# A two-helix minibinder against an XRE family regulator

A single tryptophan occurs in the target sequence, and it lay within the site studied here, one helical turn from a phenylalanine. The target was an XRE family transcriptional regulator from Bacillaceae, a master regulator of biofilm formation. All structures were computed rather than measured, so every effect on binding is a prediction.

Target sequence: MLGNIIQKLRKEKNLTLSQLAEKTSISKSYLSQIERNIQSNPSIEILGKIAKVLDVDIQTLLSQDTAKSDTNDNGKGNVKNWNIFINIALESGLINEKDLIELRKALQKGKK

Starting binder, 64 residues: MSKEERIRILKLLIRIAKFLTYENYMAIKAATSGKERRSLIEEYRAGKKMLKKLKELLKEVEAQ

Backbone model:
């Protein structure tokens, strides 16, 4: 769960919830809701602020939020975040495969 | 798959796509070569297109 990871990382950095709130400019109450998994859907901007202060890639937070049962070594980095998106989209069957192929082509064009 | 589960997955995909699109936007601003910037713009446009499709699909599922 996203909140568990944020709390773990915060404690590893020896930051209190108040200190994290100050450094991120996010209210202490909202951070508490996030860590307790009461607020499970924070905005991307909020996640980015938290990730910066905790010195992790935001993809680490997103991977833990999307990992349900099998969280192999998904710490392969952020440039592969579209791979995480594509894998989830393919497994769900909700997204047109043509659209996913088109997206992947655009992403490959950007890599070497 | 239930309606609620489809909505949850689509909302997750939208959150991921928003993040990746934002990250691409920031990378475009930091790009130092025209070739690199043009490539990143293509990724950004592809990401925005996918995000639009996801939002439309979510709206359709929510209406079911």
């Amino acid at each position: 769960m996203l909140g568990n990871i944020i709390q773990k990382l915060r404690k590893e950095k020896n930051l209190t919830l108040s200190q994290l709130a100050e450094k991120t400019s996010i209210s202490k109450s909202y951070l508490s809701q996030i860590e307790r998994n009461i607020q499970s859907n924070p905005s991307i901007e909020i996640l980015g602020k938290i990730a910066k202060v905790l010195d992790v890639d935001i993809q680490t937070l997103l991977s833990q939020d999307t990992a349900k049962s099998d969280t192999n070594d998904n710490g392969k980095g952020n440039v592969k975040n579209w791979n995480i998106f594509i894998n989830i989209a393919l497994e769900s069957g909700l997204i047109n495969e043509k659209d996913l192929i088109e997206l992947r082509k655009a992403l490959q064009k950007g890599k070497k | 798959m239930s309606k609620e589960e489809r909505i949850r997955i689509l909302k997750l995909l939208i959150r991921i796509a928003k993040f990746l699109t934002y990250e691409n936007y920031m990378a475009i601003k930091a790009a130092t070569s025209g070739k690199e910037r043009r490539s990143l713009i293509e990724e950004y446009r592809a990401g925005k297109k996918m995000l639009k499709k996801l939002k439309e699909l979510l709206k359709e599922v929510e209406a079911q």

In the starting model, the binder's first helix ran across target Trp82 and Phe85, while its second lay along the target from Ile95 to Gly110. Each trial mutated the current lead, the best design up to that point, and was compared with it.

## The patch around target Phe85 and Ile95

Trial 1 combined R6L, M50R and L57M and gave a predicted loss. Binder Arg6 had rested on target Leu94, Met50 on target Phe85, Ile95, Asp99 and Leu103, and Leu57 had grazed target Leu94 and Ile95. The variant could not be placed reliably. A charge in the largely hydrophobic surroundings of position 50 was a plausible cause, but no mutation was isolated. The starting design remained the current lead.

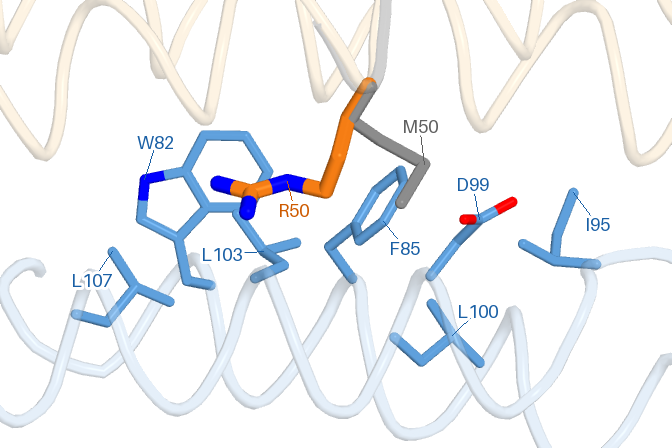
M50R overlaid on the earlier pose, with the old side chain gray, the new one orange, and target residues including Phe85, Ile95 and Leu103 blue. The close-ups each come from a single predicted structure, whose polar contacts are dashed; the discussion ignores those that don't recur across predictions.

In trial 2, L54Y produced a predicted loss and was dropped. Binder Leu54, on the second helix, had packed against target Phe85 and Ile95, and with tyrosine no dependable binding mode emerged. The larger ring and its polar hydroxyl probably fitted poorly against this nonpolar pair.

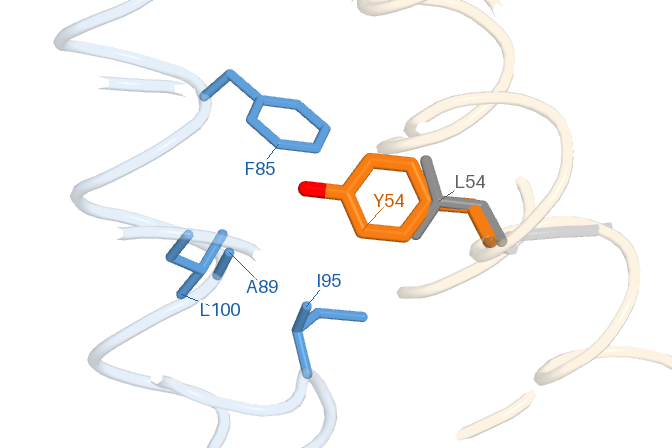
L54Y overlaid on the earlier pose, with target Phe85, Ala89, Ile95 and Leu100.

## The polar edge at target Gln59

Trial 3 tested E23H, a predicted loss that was not kept. Binder Glu23, on the first helix, had formed a hydrogen bond with target Gln59, whereas the histidine variant had no well-defined position on the target. A rigid ring may have suited this polar edge less well than a flexible side chain.

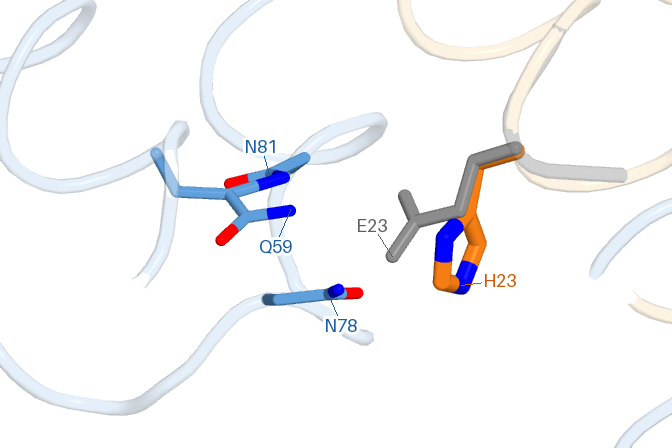
E23H overlaid on the earlier pose, with target Gln59, Asn78 and Asn81.

## The loop at target Leu94 and Ile95

L57V, in trial 4, left predicted binding essentially unchanged. Binder Leu57 had only brushed target Leu94 and Ile95, and the smaller valine packed against Ile95. Elsewhere, binder Leu20 gained a backbone hydrogen bond to target Asn78, while binder Leu13 lost contact with target Ile95. The current lead kept Leu57.

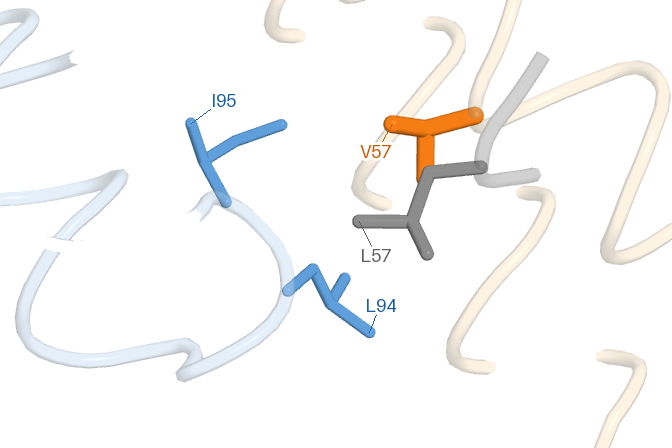
L57V beside target Leu94 and Ile95.

Trial 5 made L57W at the same position, and the result was a predicted loss. Leucine's light contact with the loop gave way to a complex that could not be modelled with confidence. Since valine was tolerated, the likely difficulty was the bulk of the indole ring. The mutation was discarded.

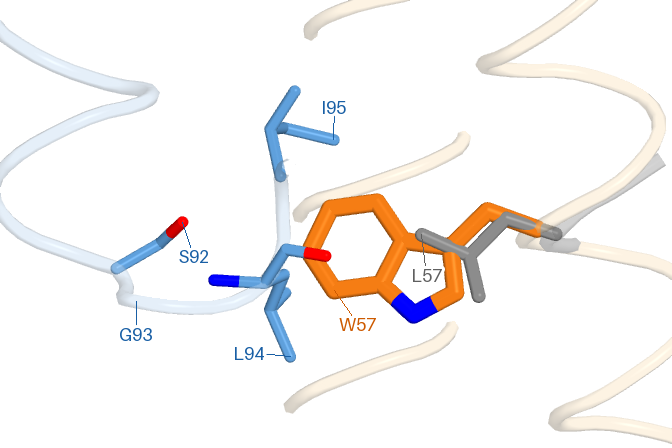
L57W overlaid on the earlier pose, with target Ser92, Gly93, Leu94 and Ile95.

Trial 6, L10I, was neutral in the prediction and was not adopted. Binder Leu10 had leaned on target Leu94, which isoleucine scarcely reached, while binder Tyr22 picked up a contact with target Ile44. Close packing at position 10 thus appeared dispensable.

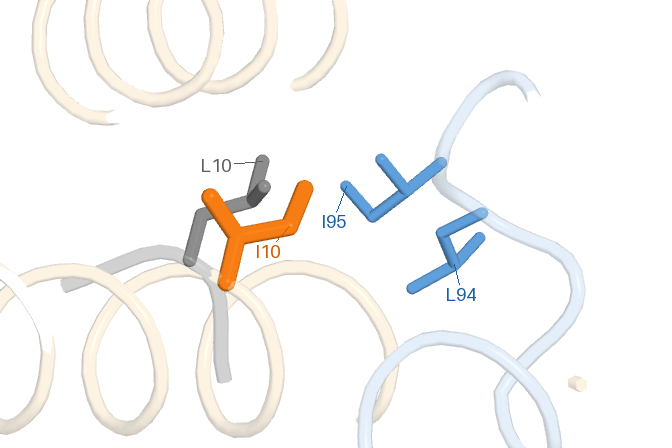
L10I beside target Leu94 and Ile95.

## Target Trp82 and the C-terminal helix

Trial 7 combined E23Q, S39H and E43L and gave a predicted gain. On the second helix, binder His39 kept serine's contact with target Gly110 and added a hydrogen bond to its backbone. Binder Leu43 packed against target Trp82 as well as Leu107, which the glutamate had already touched, so a nonpolar side chain replaced a charge beside two hydrophobic residues. Binder Gln23 gave up the hydrogen bond to target Gln59 and only skimmed target Thr66, Asp70, Asn78 and Asn81.

The binder also shifted. Its Leu12 met target Ile44 and Ile58, and its Glu42 formed a salt bridge with target Lys109, while its Leu13, Ala17 and Met50 parted from target Ile95, Trp82 and Leu103, respectively. No single mutation could be credited, and all three entered the current lead.

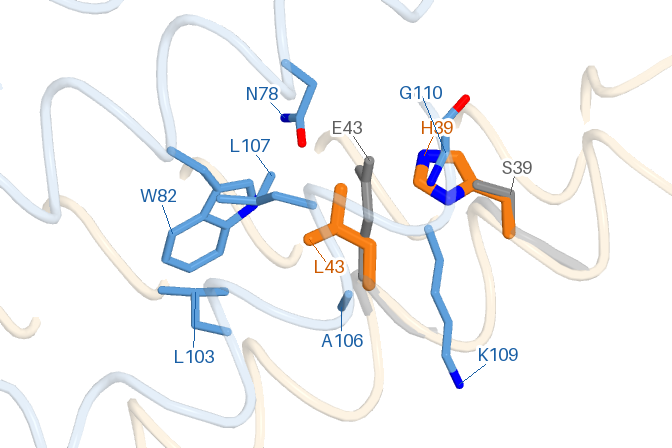
E43L and S39H, with the old binder overlaid on the new pose, near target Trp82, Leu107 and Gly110.

## The first helix over target Phe85

In trial 8, L13V made no appreciable predicted difference. Binder Leu13 had contacted target Ile44, Phe85, Ile88 and Ala89, of which the shorter valine retained only Phe85, and binder Lys49 stopped packing against target Glu102. New contacts may have compensated: binder Leu20 reached target Phe85, and binder Asn24 formed hydrogen bonds with target Asn78 and Trp82. Leu13 stayed in the current lead.

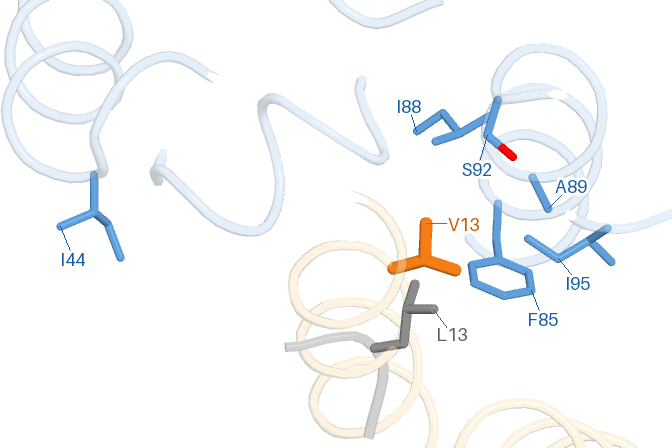
L13V among target Ile44, Phe85, Ile88 and Ala89.

## The charged and polar margins

Trial 9 introduced R15K and yielded a predicted gain. Binder Arg15, on the first helix, had formed a salt bridge with target Asp57, whereas lysine made only glancing contact with target Gln59. Binder Ala17 regained its packing against target Trp82. These contacts did not clearly explain why giving up a salt bridge helped. Lys15 was carried forward.

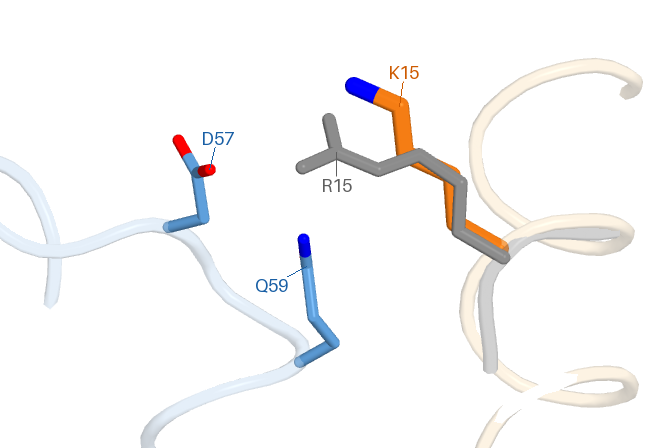
R15K near target Asp57 and Gln59.

With K49R in trial 10, the prediction held level. Binder Lys49, on the second helix, had both packed against target Glu102 and formed a salt bridge with it. Arginine preserved only the salt bridge, suggesting that either positive side chain could serve. The current lead retained lysine.

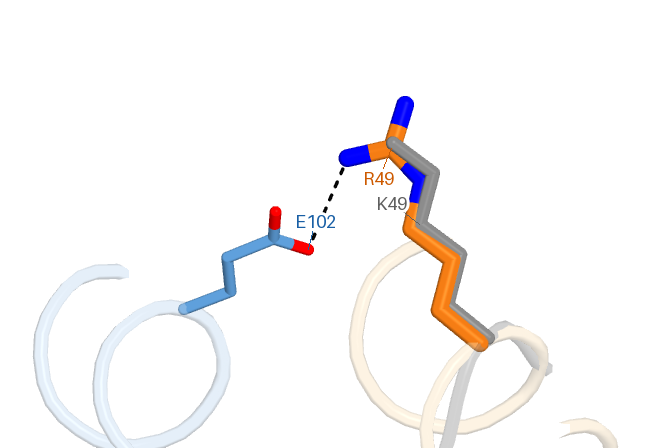
K49R opposite target Glu102.

Trial 11, A30K, brought a predicted loss and was set aside. Binder Ala30 had lightly touched target Thr71, and lysine found no stable partner. Binder Met50 gained contact with target Asp99, while binder Leu20 lost its backbone hydrogen bond to target Asn78. The contacts at this peripheral position offered no clear reason for the loss.

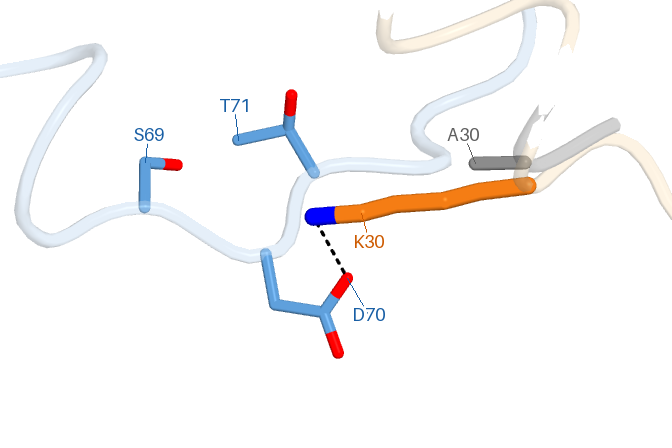
A30K near target Ser69, Asp70 and Thr71.

## The central face, from target Ile44 to Trp82 and Leu103

Trial 12 joined L12W, I16F and T21W on the first helix, for a predicted loss. Binder Trp12 kept leucine's contacts with target Ile44 and Ile58 and added Gln59, Leu62 and Ile88. Binder Phe16 added target Ile84 to isoleucine's partners, Leu62 and Phe85, while position 21 stayed at the fringe of target Trp82.

Some packing was gained elsewhere, but binder Leu13 left target Ile88 and binder Asn24 lost its hydrogen bond to target Asn78. The aromatic rings may have enlarged the contact area at the expense of fit, though their individual effects were unresolved. None was kept.

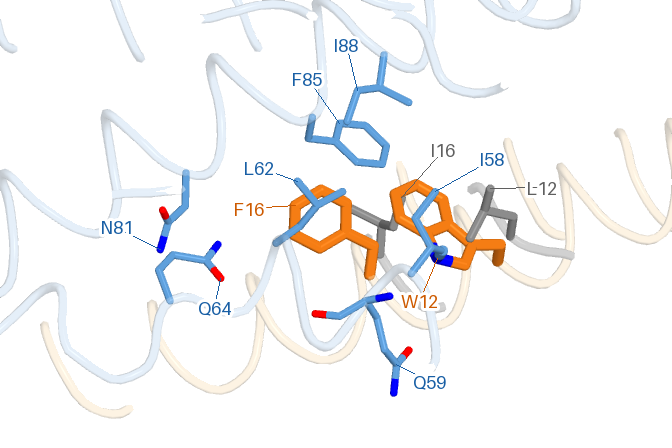
I16F and L12W against target Ile58, Gln59, Leu62, Phe85 and Ile88.

Trial 13 combined L20S, L43Y and K49E, and the predicted loss was large. Binder Leu20 had packed against target Asn81 and Trp82, with a backbone hydrogen bond to Asn78. Binder Leu43 had contacted target Trp82, Ala106 and Leu107, and binder Lys49 had paired with target Glu102. No credible arrangement was found for the variant. Serine removed hydrophobic surface, tyrosine added bulk and glutamate put like charges together, so any of them could have contributed. The current lead stood.

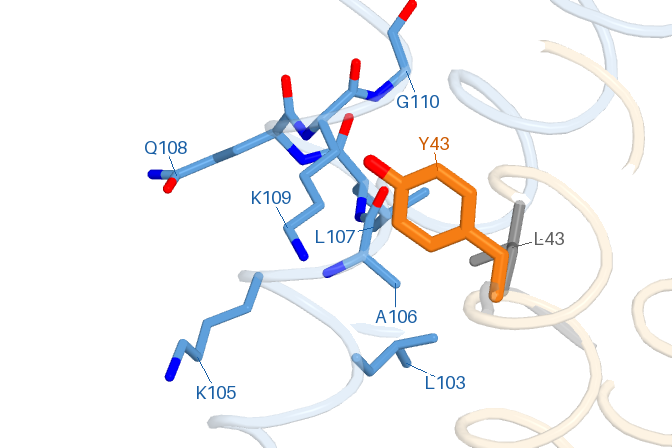
L43Y overlaid on the earlier pose, with target Leu103, Ala106, Leu107 and Gly110.

N24T, in trial 14, registered a predicted gain. Binder Asn24 had formed a hydrogen bond with target Asn78, and threonine bonded to both Asn78 and Trp82. Its hydroxyl can both donate and accept, which probably suited an amide and an indole NH lying close together.

Along the same helix, binder Lys15 met target Gln59, and binder Ile16 moved from target Leu62 to Ile58. Binder Leu20 reached target Leu62 but lost its backbone bond to Asn78, and binder Ala17 left target Trp82. Thr24 joined the current lead.

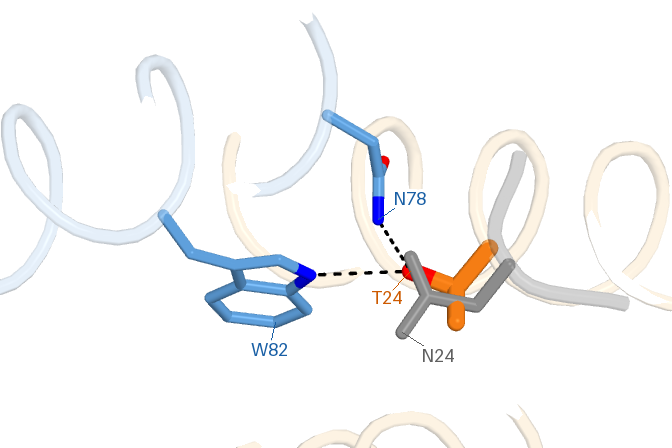
N24T with target Asn78 and Trp82.

Trial 15 tested G47M and returned a large predicted loss. Binder Gly47, on the second helix, had made minimal contact with target Trp82 and Leu103. Methionine packed against both, but the binder moved. Its Met1 and Ile9 reached target Ser92 and its Leu12 reached target Ile88, while its Ile16, Phe19 and Leu20 lost target Ile58, Gln59 and Leu62, respectively. Glycine, which was retained, probably left room that the target's side chains needed.

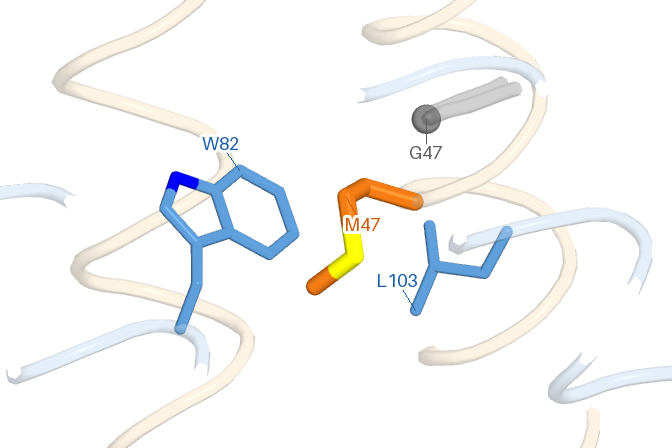
G47M with target Trp82 and Leu103.

In trial 16, L12Q gave a predicted gain and was adopted. Binder Leu12 had packed against target Ile44 and Ile58, and glutamine kept only Ile44. Binder Lys15 also lost its contact with target Gln59. The contacts did not account for the gain, although a polar side chain might suit the position if it is partly exposed to water.

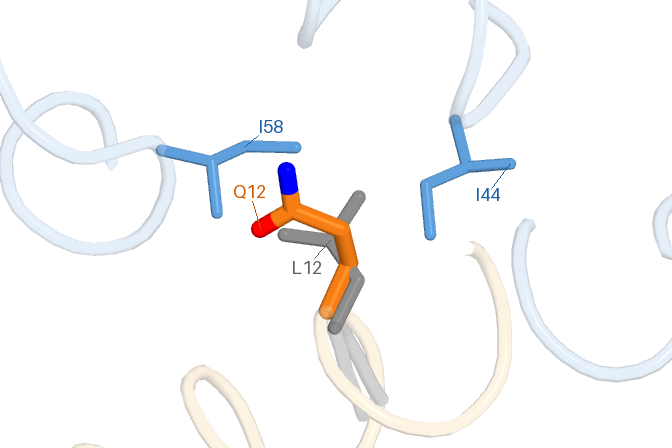
L12Q beside target Ile44 and Ile58.

## The interface as a whole

The best design overall carried L12Q, R15K, E23Q, N24T, S39H and E43L. It represented a large predicted gain over the start, and its interface was modelled with confidence.

Final binder: MSKEERIRILKQLIKIAKFLTYQTYMAIKAATSGKERRHLIELYRAGKKMLKKLKELLKEVEAQ

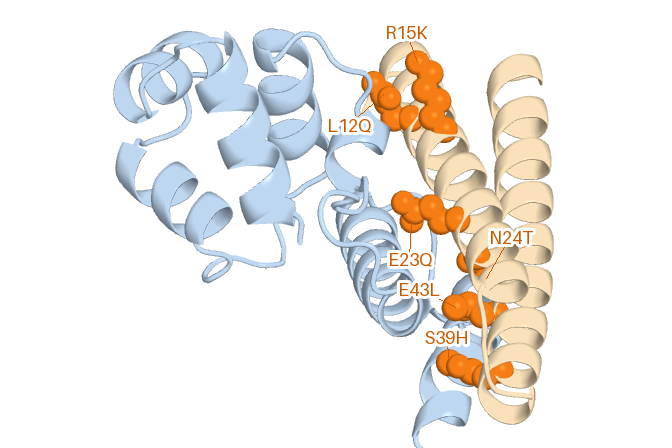
The whole final complex, with the target pale blue, the binder pale orange and side chains that differ from the start as orange spheres.

The predictions favored a core of small to medium nonpolar side chains. Binder Leu13, Ile16, Ala17, Met50 and Leu54 surrounded target Phe85, while binder Leu20 and Leu43 flanked target Trp82, with glycine at binder position 47 close by. Modest aliphatic swaps were tolerated at binder positions 10, 13 and 57.

Around that core, the models favored well-placed polar groups. Binder Thr24 bonded to target Asn78 and Trp82, and glutamine and lysine were preferred at binder positions 12 and 15, for less evident reasons. In the final model, binder Gln23 bonded to the backbone of target Leu62, and His39 to that of target Ala106 and Gly110, though these two and Leu43 were supported only as a group. Binder Glu42, Lys49 and Lys53 complemented the charges of target Lys109, Glu102 and Asp99.

The predictions disfavored tyrosine at binder position 54, tryptophan at 57, histidine at 23, lysine at 30 and especially methionine at 47. Combinations that put a charge at position 50, loaded the first helix with aromatic rings, or altered Leu20, Leu43 and Lys49 together also fared poorly. On this target, a larger side chain making more contacts was no assurance of better predicted binding.